The binder covers a patch of a UPF0102 protein (HQ494_13995, from Alphaproteobacteria) made up of one face of a helix, a neighbouring strand and the loops around them. It is a nanobody, numbered here sequentially along its chain, as is the target. All structures and binding effects below come from prediction, and none from measurement.

Target: MAPTAKPAKQKAWRLGHVAELFATWRLRLKGYRIITRRFRSRVGEIDIIARRGDVLVFIEVKARRDAATAAHAISARQKRRITRTAQVFVQAHPSLALMDQRFDAILVSPRRWPVHLVDAWRPGL

Starting nanobody: QVQLVESGGGLVQPGRSLRLSCAASGYTVSHRRKAWYRQAPGKQRELVASITYFDVTTYADSVKGRFTISRDNGKNTVYLQMNSLKPEDTAVYYCNVYKRRYWGQGTQVTVSS

In silico complex, binder last:
């Protein structure tokens, strides 16, 4: 019997897929409507874009271990990239352009409820 | 706790300009849609202009082409540039953050000969 597979690598792949599913489910339970997932542009990608009322929310999904250092886990470069991608999205969707914008994180780990960090970070702060 | 402080009001002659400022404090306001409202004596408070974080703006028809709303990057300040002022622009002007329930004291703008 050989321990040939690294558990962290397999677990990270499964966490990536499962994390987005749990994040989506958590959002729907809180009354959010998912607009799109894995929105891509030439300047970046956003994991989940959702809305509730007049708030348009751009969401980064992170594994729980990154959550212990959540502010450190999202670099300034990544925050800028997500912000630019969000602007591309808003420019492409005029019907959503007057909505309030918010940037959230959802922290997911195995066998635990996802943690939704509202206003997890601000561009320019 | 969110605090909004309006400034820049005053008495001016018709045709002149004023620039209003709104300094917002509190962590939860920097990303929020911001707005200027005004209330003349005996009238209901009305929306004058609003701006989103991505600088998408709206204006009341009565001020289009004369007023400009803007934001100061990184300082959490919102401005209202009011050009070609008319007597009907006389009101107390209020800054507000989207979904806020608190209204500050406002700043008086009086346009009179």
């Amino acid at each position: 019997m050989a321990p040939t597979a690294k558990p962290a690598k397999q677990k990270a792949w499964r966490l990536g897929h499962v994390a987005e599913l749990f994040a989506t489910w958590r959002l729907r339970l809180k009354g959010y409507r998912i607009i799109t997932r894995r929105f891509r542009s030439r300047v970046g990608e956003i994991d989940i874009i959702a809305r509730r009322g007049d708030v348009l929310v751009f969401i980064e999904v992170k594994a729980r271990r990154d959550a212990a250092t959540a502010a450190h886990a999202i670099s300034a470069r990544q925050k800028r990239r997500i912000t630019r991608t969000a602007q591309v999205f808003v420019q492409a969707h005029p019907s959503l352009a007057l909505m309030d914008q918010r940037f959230d994180a959802i922290l997911v780990s195995p066998r635990r409820w996802p943690v939704h960090l509202v206003d997890a970070w601000r561009p320019g702060l | 706790q969110v605090q909004l402080v309006e400034s820049g009001g005053g008495l001016v002659q018709p045709g002149r300009s004023l620039r209003l400022s709104c300094a917002a404090s509190g962590y939860t306001v920097s990303h929020r849609r911001k707005a200027w409202y005004r209330q003349a004596p005996g009238k209901q408070r009305e929306l004058v202009a609003s701006i989103t974080y991505f600088d998408v703006t709206t204006y009341a028809d009565s001020v289009k082409g004369r007023f400009t709303i803007s934001r100061d990057n990184g300082k959490n300040t919102v401005y209202l540039q009011m050009n070609s002022l008319k007597p009907e622009d006389t009101a107390v002007y209020y800054c507000n953050v989207y979904k806020r329930r608190y209204w500050g004291q406002g700043t008086q703008v009086t346009v009179s000969s």

Each mutant is compared with its parent, the best design up to that point.

What happens to affinity when p.Phe54Gln is introduced into the binder's CDR2?

Result: Predicted affinity falls steeply, and the parent stays. Phe54 lies against target Thr83, Ala86, Gln87 and Val90 on the helix and Gln101 on the strand. The mutant cannot be placed with confidence, probably because a polar amide is a poor substitute for a broad, nonpolar ring.

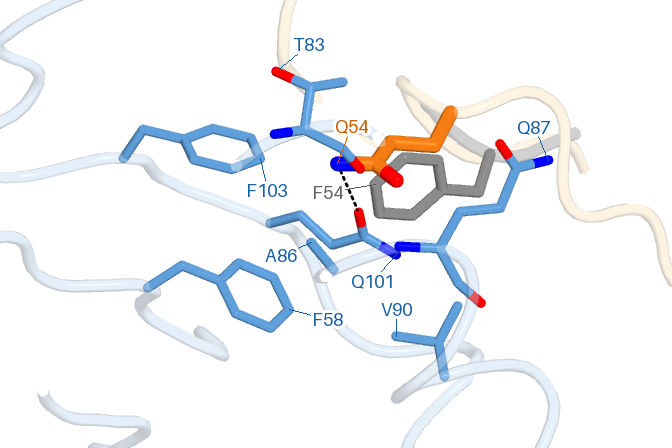
Binder p.Phe54Gln beside target Thr83, Ala86, Gln87 and Val90, with the old side chain gray, the new one orange and target residues blue. Each close-up shows one of several predicted models, with close polar atoms joined by dashes; the text counts only contacts that most of the models share.

Would a mutant with p.Thr52Tyr in CDR2 and p.Tyr98Asp in CDR3 beat the parent?

Result: Probably not; it is predicted to fall far short and is dropped. Binder Thr52 rests on target Leu98, while binder Tyr98 grazes target Asp54 and Asp100. No reliable pose emerges. Crowding at 52 or repulsion between aspartates could each be responsible.

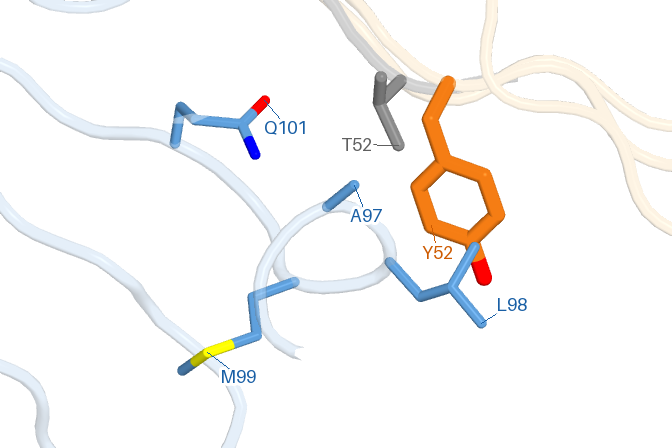
Binder p.Thr52Tyr near target Ala97, Leu98 and Met99.

Does p.Val56Thr, in CDR2, make the binder hold the target better?

Result: No, predicted binding stays about the same, so the parent remains. Threonine has nearly the shape of valine and touches the same target residues, Ala97 and Leu98. The site appears to tolerate a hydroxyl.

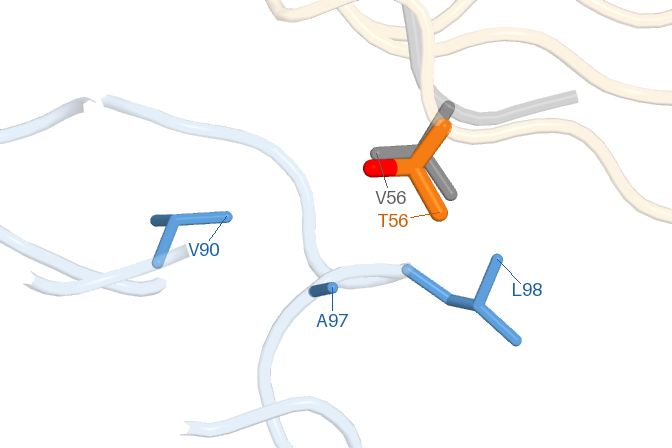
Binder p.Val56Thr near target Val90, Ala97 and Leu98.

Is complex formation favoured or disfavoured by p.His31Thr in CDR1 together with p.Thr58Gly in CDR2?

Result: Favoured in the prediction, and this mutant becomes the parent. His31 hydrogen-bonds to target Asp119 and leans on Arg122; Thr31 gives up that bond but fits against target Phe103, Arg122 and Pro123. Gly58 keeps only a trace of threonine's contact with target Leu98. A snugger fit at 31 may explain the gain, though neither mutation is tried alone.

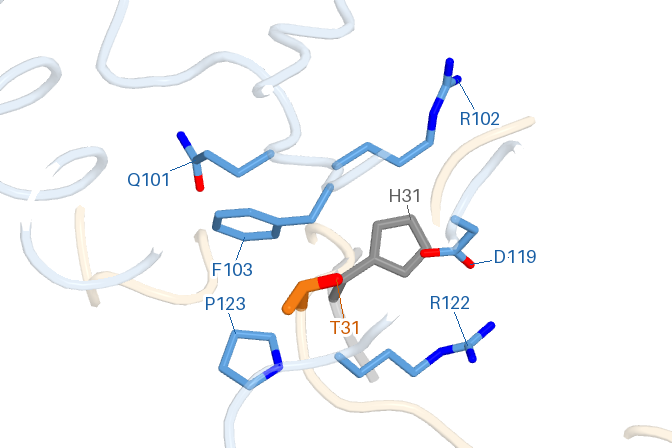
Binder p.His31Thr among target Phe103, Asp119, Arg122 and Pro123.

Which way does affinity move with p.Lys99Arg in CDR3?

Result: Essentially nowhere, as modelled, and the parent is retained. The positive charge is preserved, and neither residue makes lasting contact with the target.

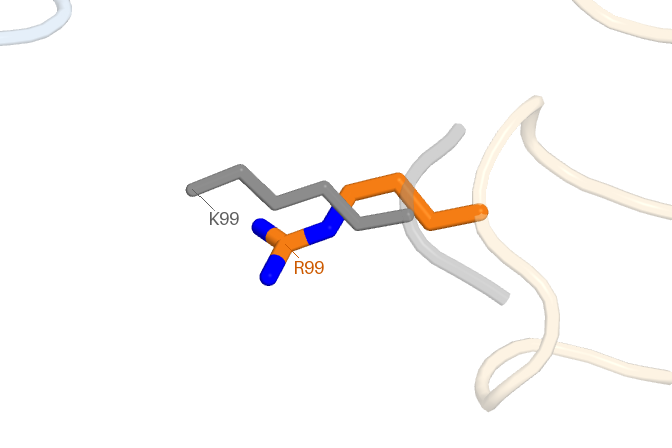
Binder p.Lys99Arg, with no target residue close enough to draw.

What does p.Phe54Ile do to affinity?

Result: Predicted affinity drops sharply, so Phe54 stays. Isoleucine still reaches the target helix, but in a shifted pose, trading target Val90 for Phe103 and Pro123 and forming a backbone hydrogen bond to Gln87. Despite new contacts from binder Arg33 and Val56, binder Arg32 loses its salt bridge to target Asp119, Thr31 leaves target Pro123, and Thr52 leaves target Leu98. Being hydrophobic seems insufficient here without the ring's size and flatness.

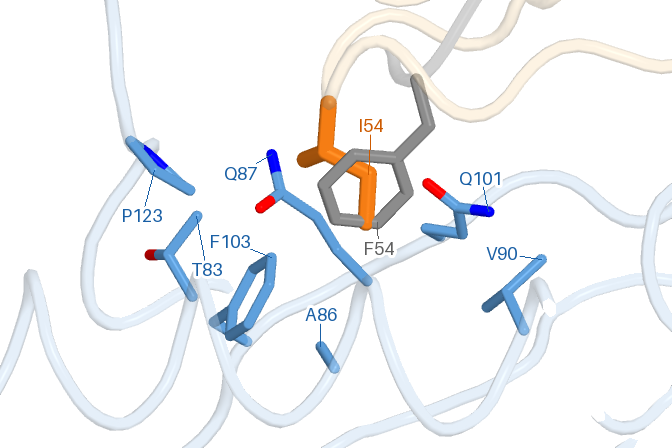
Binder p.Phe54Ile beside target Thr83, Ala86, Gln87, Val90 and Phe103.

If the CDR2 mutant p.Tyr53Met were built, would it outdo the parent?

Result: Most likely, yes, by prediction, and it becomes the new parent. Tyr53 sits on target Pro123, whereas Met53 also reaches Gln101 and Phe103. A flexible, nonpolar chain probably follows this surface better than a rigid ring.

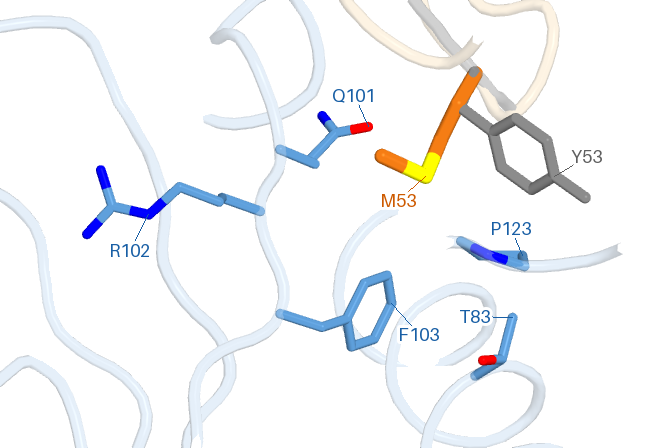
Binder p.Tyr53Met near target Gln101, Phe103 and Pro123.

Do p.Arg32Leu in CDR1 and p.Tyr98Thr in CDR3 improve binding?

Result: No, predicted binding is weaker, and neither is kept. Binder Arg32 forms salt bridges with target Asp100 and Asp119, despite lying near the positive Arg102; leucine merely rests on target Arg122. Binder Thr98 only brushes target Asp100, which tyrosine lies against, and binder Arg33 loses its backbone hydrogen bond to that aspartate. Either mutation could contribute.

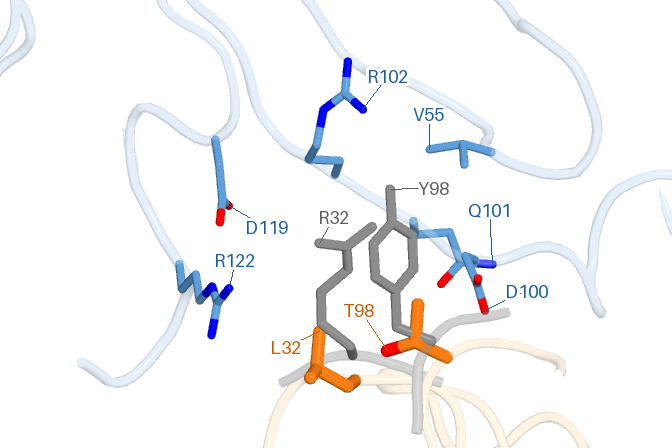
Binder p.Arg32Leu and p.Tyr98Thr near target Asp100, Arg102, Asp119 and Arg122.

Do p.Arg33Tyr in CDR1 and p.Met53His favour the complex or disfavour it?

Result: They strongly disfavour it in the model and are discarded. Binder Arg33 hydrogen-bonds to the backbone of target Leu98 and holds Asp100 through packing and its own backbone, while Met53 covers target Gln101, Phe103 and Pro123. Both flexible chains become rings, and no trustworthy pose remains to show which matters more.

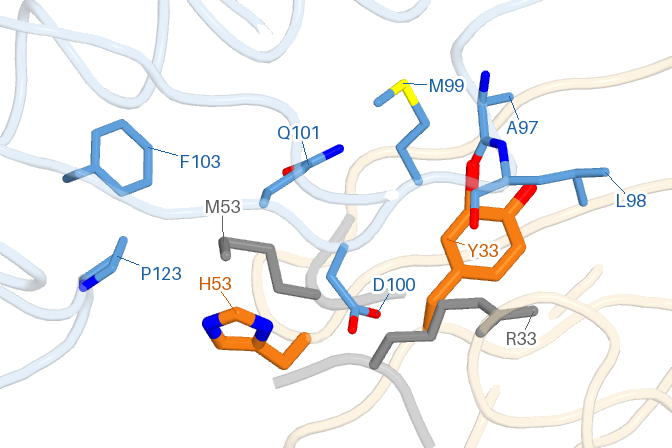
Binder p.Arg33Tyr and p.Met53His near target Leu98, Asp100, Phe103 and Pro123.

In which direction do p.Ser30Asp and p.Arg33Asp, both in CDR1, move affinity?

Result: Far downward, by prediction, leaving the parent in place. Binder Ser30 only skims target Arg122 and Leu125. Aspartate at 33 cannot donate arginine's side-chain hydrogen bond and would bring negative charge near target Asp100. That may be why the pose becomes uncertain, although Asp30 could share the blame.

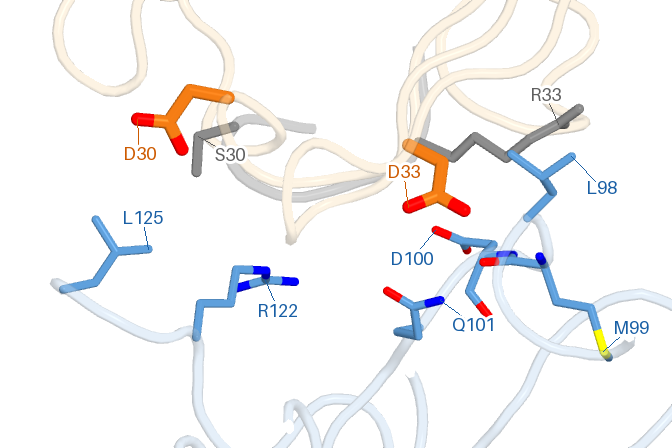
Binder p.Arg33Asp and p.Ser30Asp laid onto the parent's pose, near target Leu98, Asp100, Arg122 and Leu125.

What becomes of affinity with p.Phe54Ser?

Result: Predicted affinity falls heavily, and phenylalanine is kept. The mutant has no dependable pose. Small, polar serine presumably leaves bare the surface that the ring covers on target Ala86, Gln87, Val90 and Gln101.

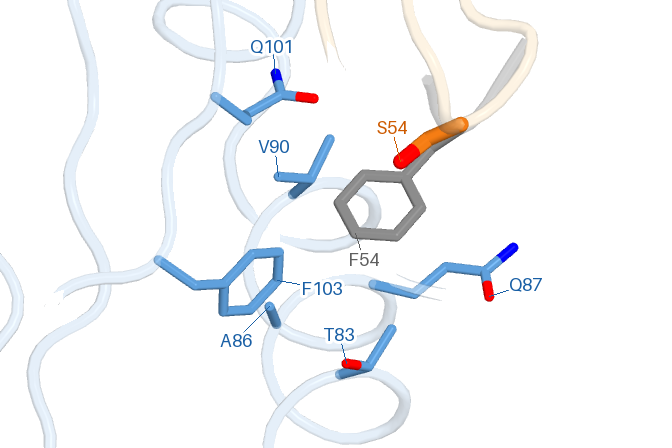
Binder p.Phe54Ser laid onto the parent's pose, beside target Ala86, Gln87, Val90 and Gln101.

Would p.Lys99Arg beat the parent now that it carries Met53?

Result: Probably not; they are predicted to be even, and lysine stays. Binder Lys99 grazes target Asp54 and Val55. Arginine settles against Asp54, but with no salt bridge and no evident benefit.

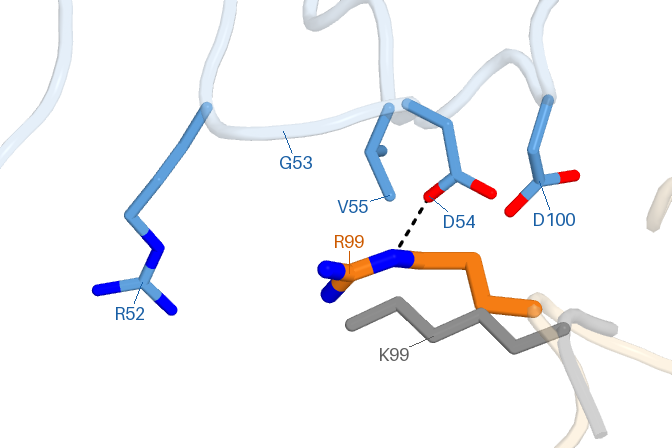
Binder p.Lys99Arg near target Asp54, Val55 and Asp100.

Does combining p.Val29Ile in CDR1 with p.Val56Thr strengthen binding?

Result: Yes, predicted binding goes up, and both pass into the new parent. Val29 has no stable target contact and Ile29 just reaches target Arg122, while Thr56 keeps valine's contacts with target Ala97 and Leu98. Nearby, binder Thr28 gains target Leu125 and Thr31 hydrogen-bonds to Arg122, although binder Arg32 loses its bridge to target Asp100 and approaches the like-charged Arg122. Since Thr56 was neutral earlier, Ile29 may be reseating CDR1, but it is never tested alone.

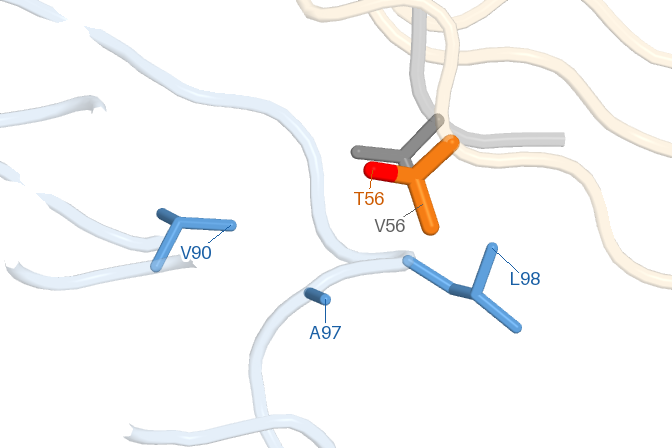
Binder p.Val56Thr near target Val90, Ala97 and Leu98.

Is complex formation helped or hindered by p.Arg32Val?

Result: Greatly hindered, as computed, so Arg32 stays. Arginine pairs with target Asp119 and lies along Arg122, which valine hardly reaches. Binder Thr28, Arg33 and Tyr98 also lose packing on target Leu125, Met99 and Asp100, respectively. Arginine's charge and length apparently outweigh any repulsion from Arg122.

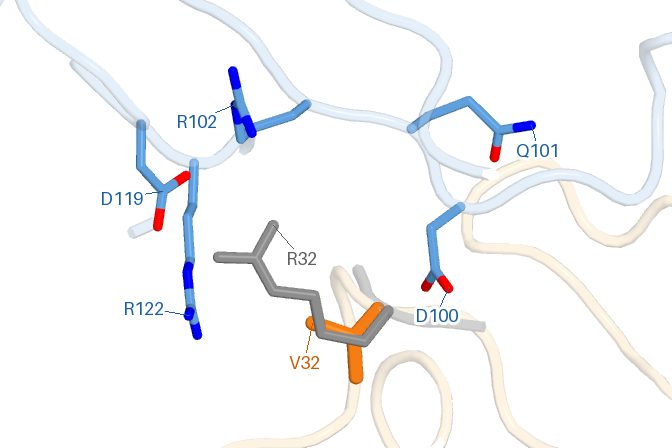
Binder p.Arg32Val near target Asp100, Asp119 and Arg122.

Which way does p.Arg101Asp, in CDR3, shift affinity?

Result: Downward in the prediction, and it is set aside. Neither residue steadily touches the target. Binder Arg32 regains its bridge to target Asp100 but slips off Arg122, binder Lys99 leaves target Val55, and target Leu125 passes from binder Thr28 to Met53 and Phe54. The charge reversal may act indirectly; these contacts offer no clear explanation.

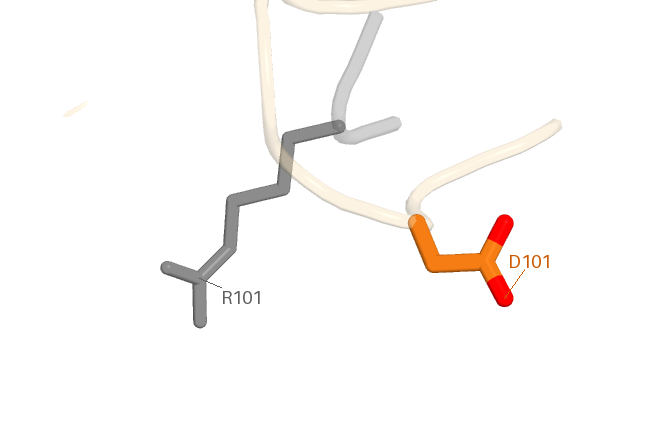
Binder p.Arg101Asp, with no target residue within drawing range.

What happens to affinity when p.Lys34Val in CDR1 accompanies p.Lys99Arg?

Result: Predicted affinity falls, and the parent stands. Binder position 34 makes no sustained contact either way. In this parent, Lys99 rests on target Val55 and its backbone hydrogen-bonds to Asp100; Arg99 does neither. CDR1 also rearranges, with binder Arg32 turning from target Arg122 toward Asp100 and Gln101, and Thr28 losing its backbone bond to Arg122. Arg99 was harmless in earlier parents, but the two mutations cannot be separated here.

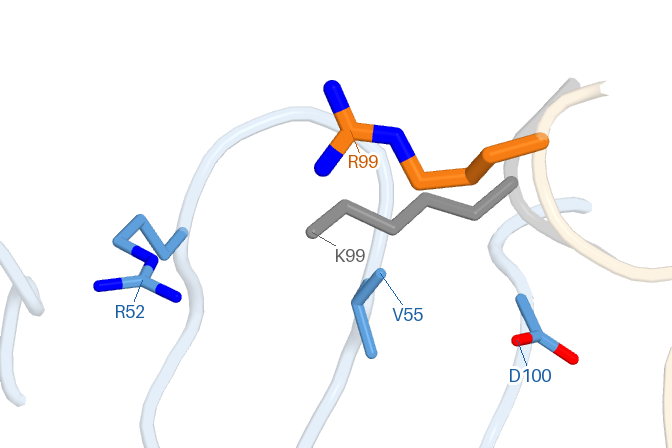
Binder p.Lys99Arg near target Arg52, Val55 and Asp100.

The best design carries p.Val29Ile, p.His31Thr, p.Tyr53Met, p.Val56Thr and p.Thr58Gly. It is predicted to bind far better than the starting nanobody, with a confidently modelled interface.

Final nanobody: QVQLVESGGGLVQPGRSLRLSCAASGYTISTRRKAWYRQAPGKQRELVASITMFDTTGYADSVKGRFTISRDNGKNTVYLQMNSLKPEDTAVYYCNVYKRRYWGQGTQVTVSS

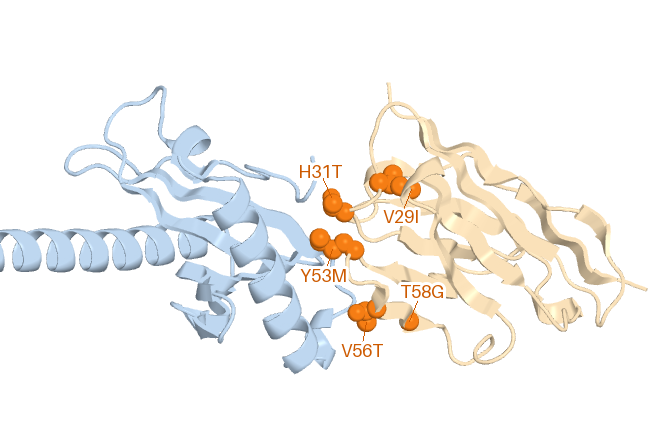
The final complex, with the target pale blue, the binder pale orange and side chains that differ from the start as orange spheres.

So what does this target want? The predictions favour phenylalanine at binder position 54, lying on the target helix from Thr83 to Val90, and flexible methionine at 53, over target Gln101, Phe103 and Pro123. They favour arginine at 32 to pair with target Asp119 and, less directly shown, arginine at 33 to hold the target's Leu98 to Asp100 stretch. Threonine at 31 fits beside target Arg122 and Pro123, and either valine or threonine at 56 suits target Ala97 and Leu98. In the binder's CDR3, Tyr98, Lys99 and Arg100 meet the acidic edge formed by target Asp54 and Asp100.

The predictions argue against smaller or polar residues at binder position 54, short nonpolar ones at 32, and aspartate at 101. Paired mutations also suggest caution with a bulky ring at 52, aspartate at 98, or any replacement of Arg33.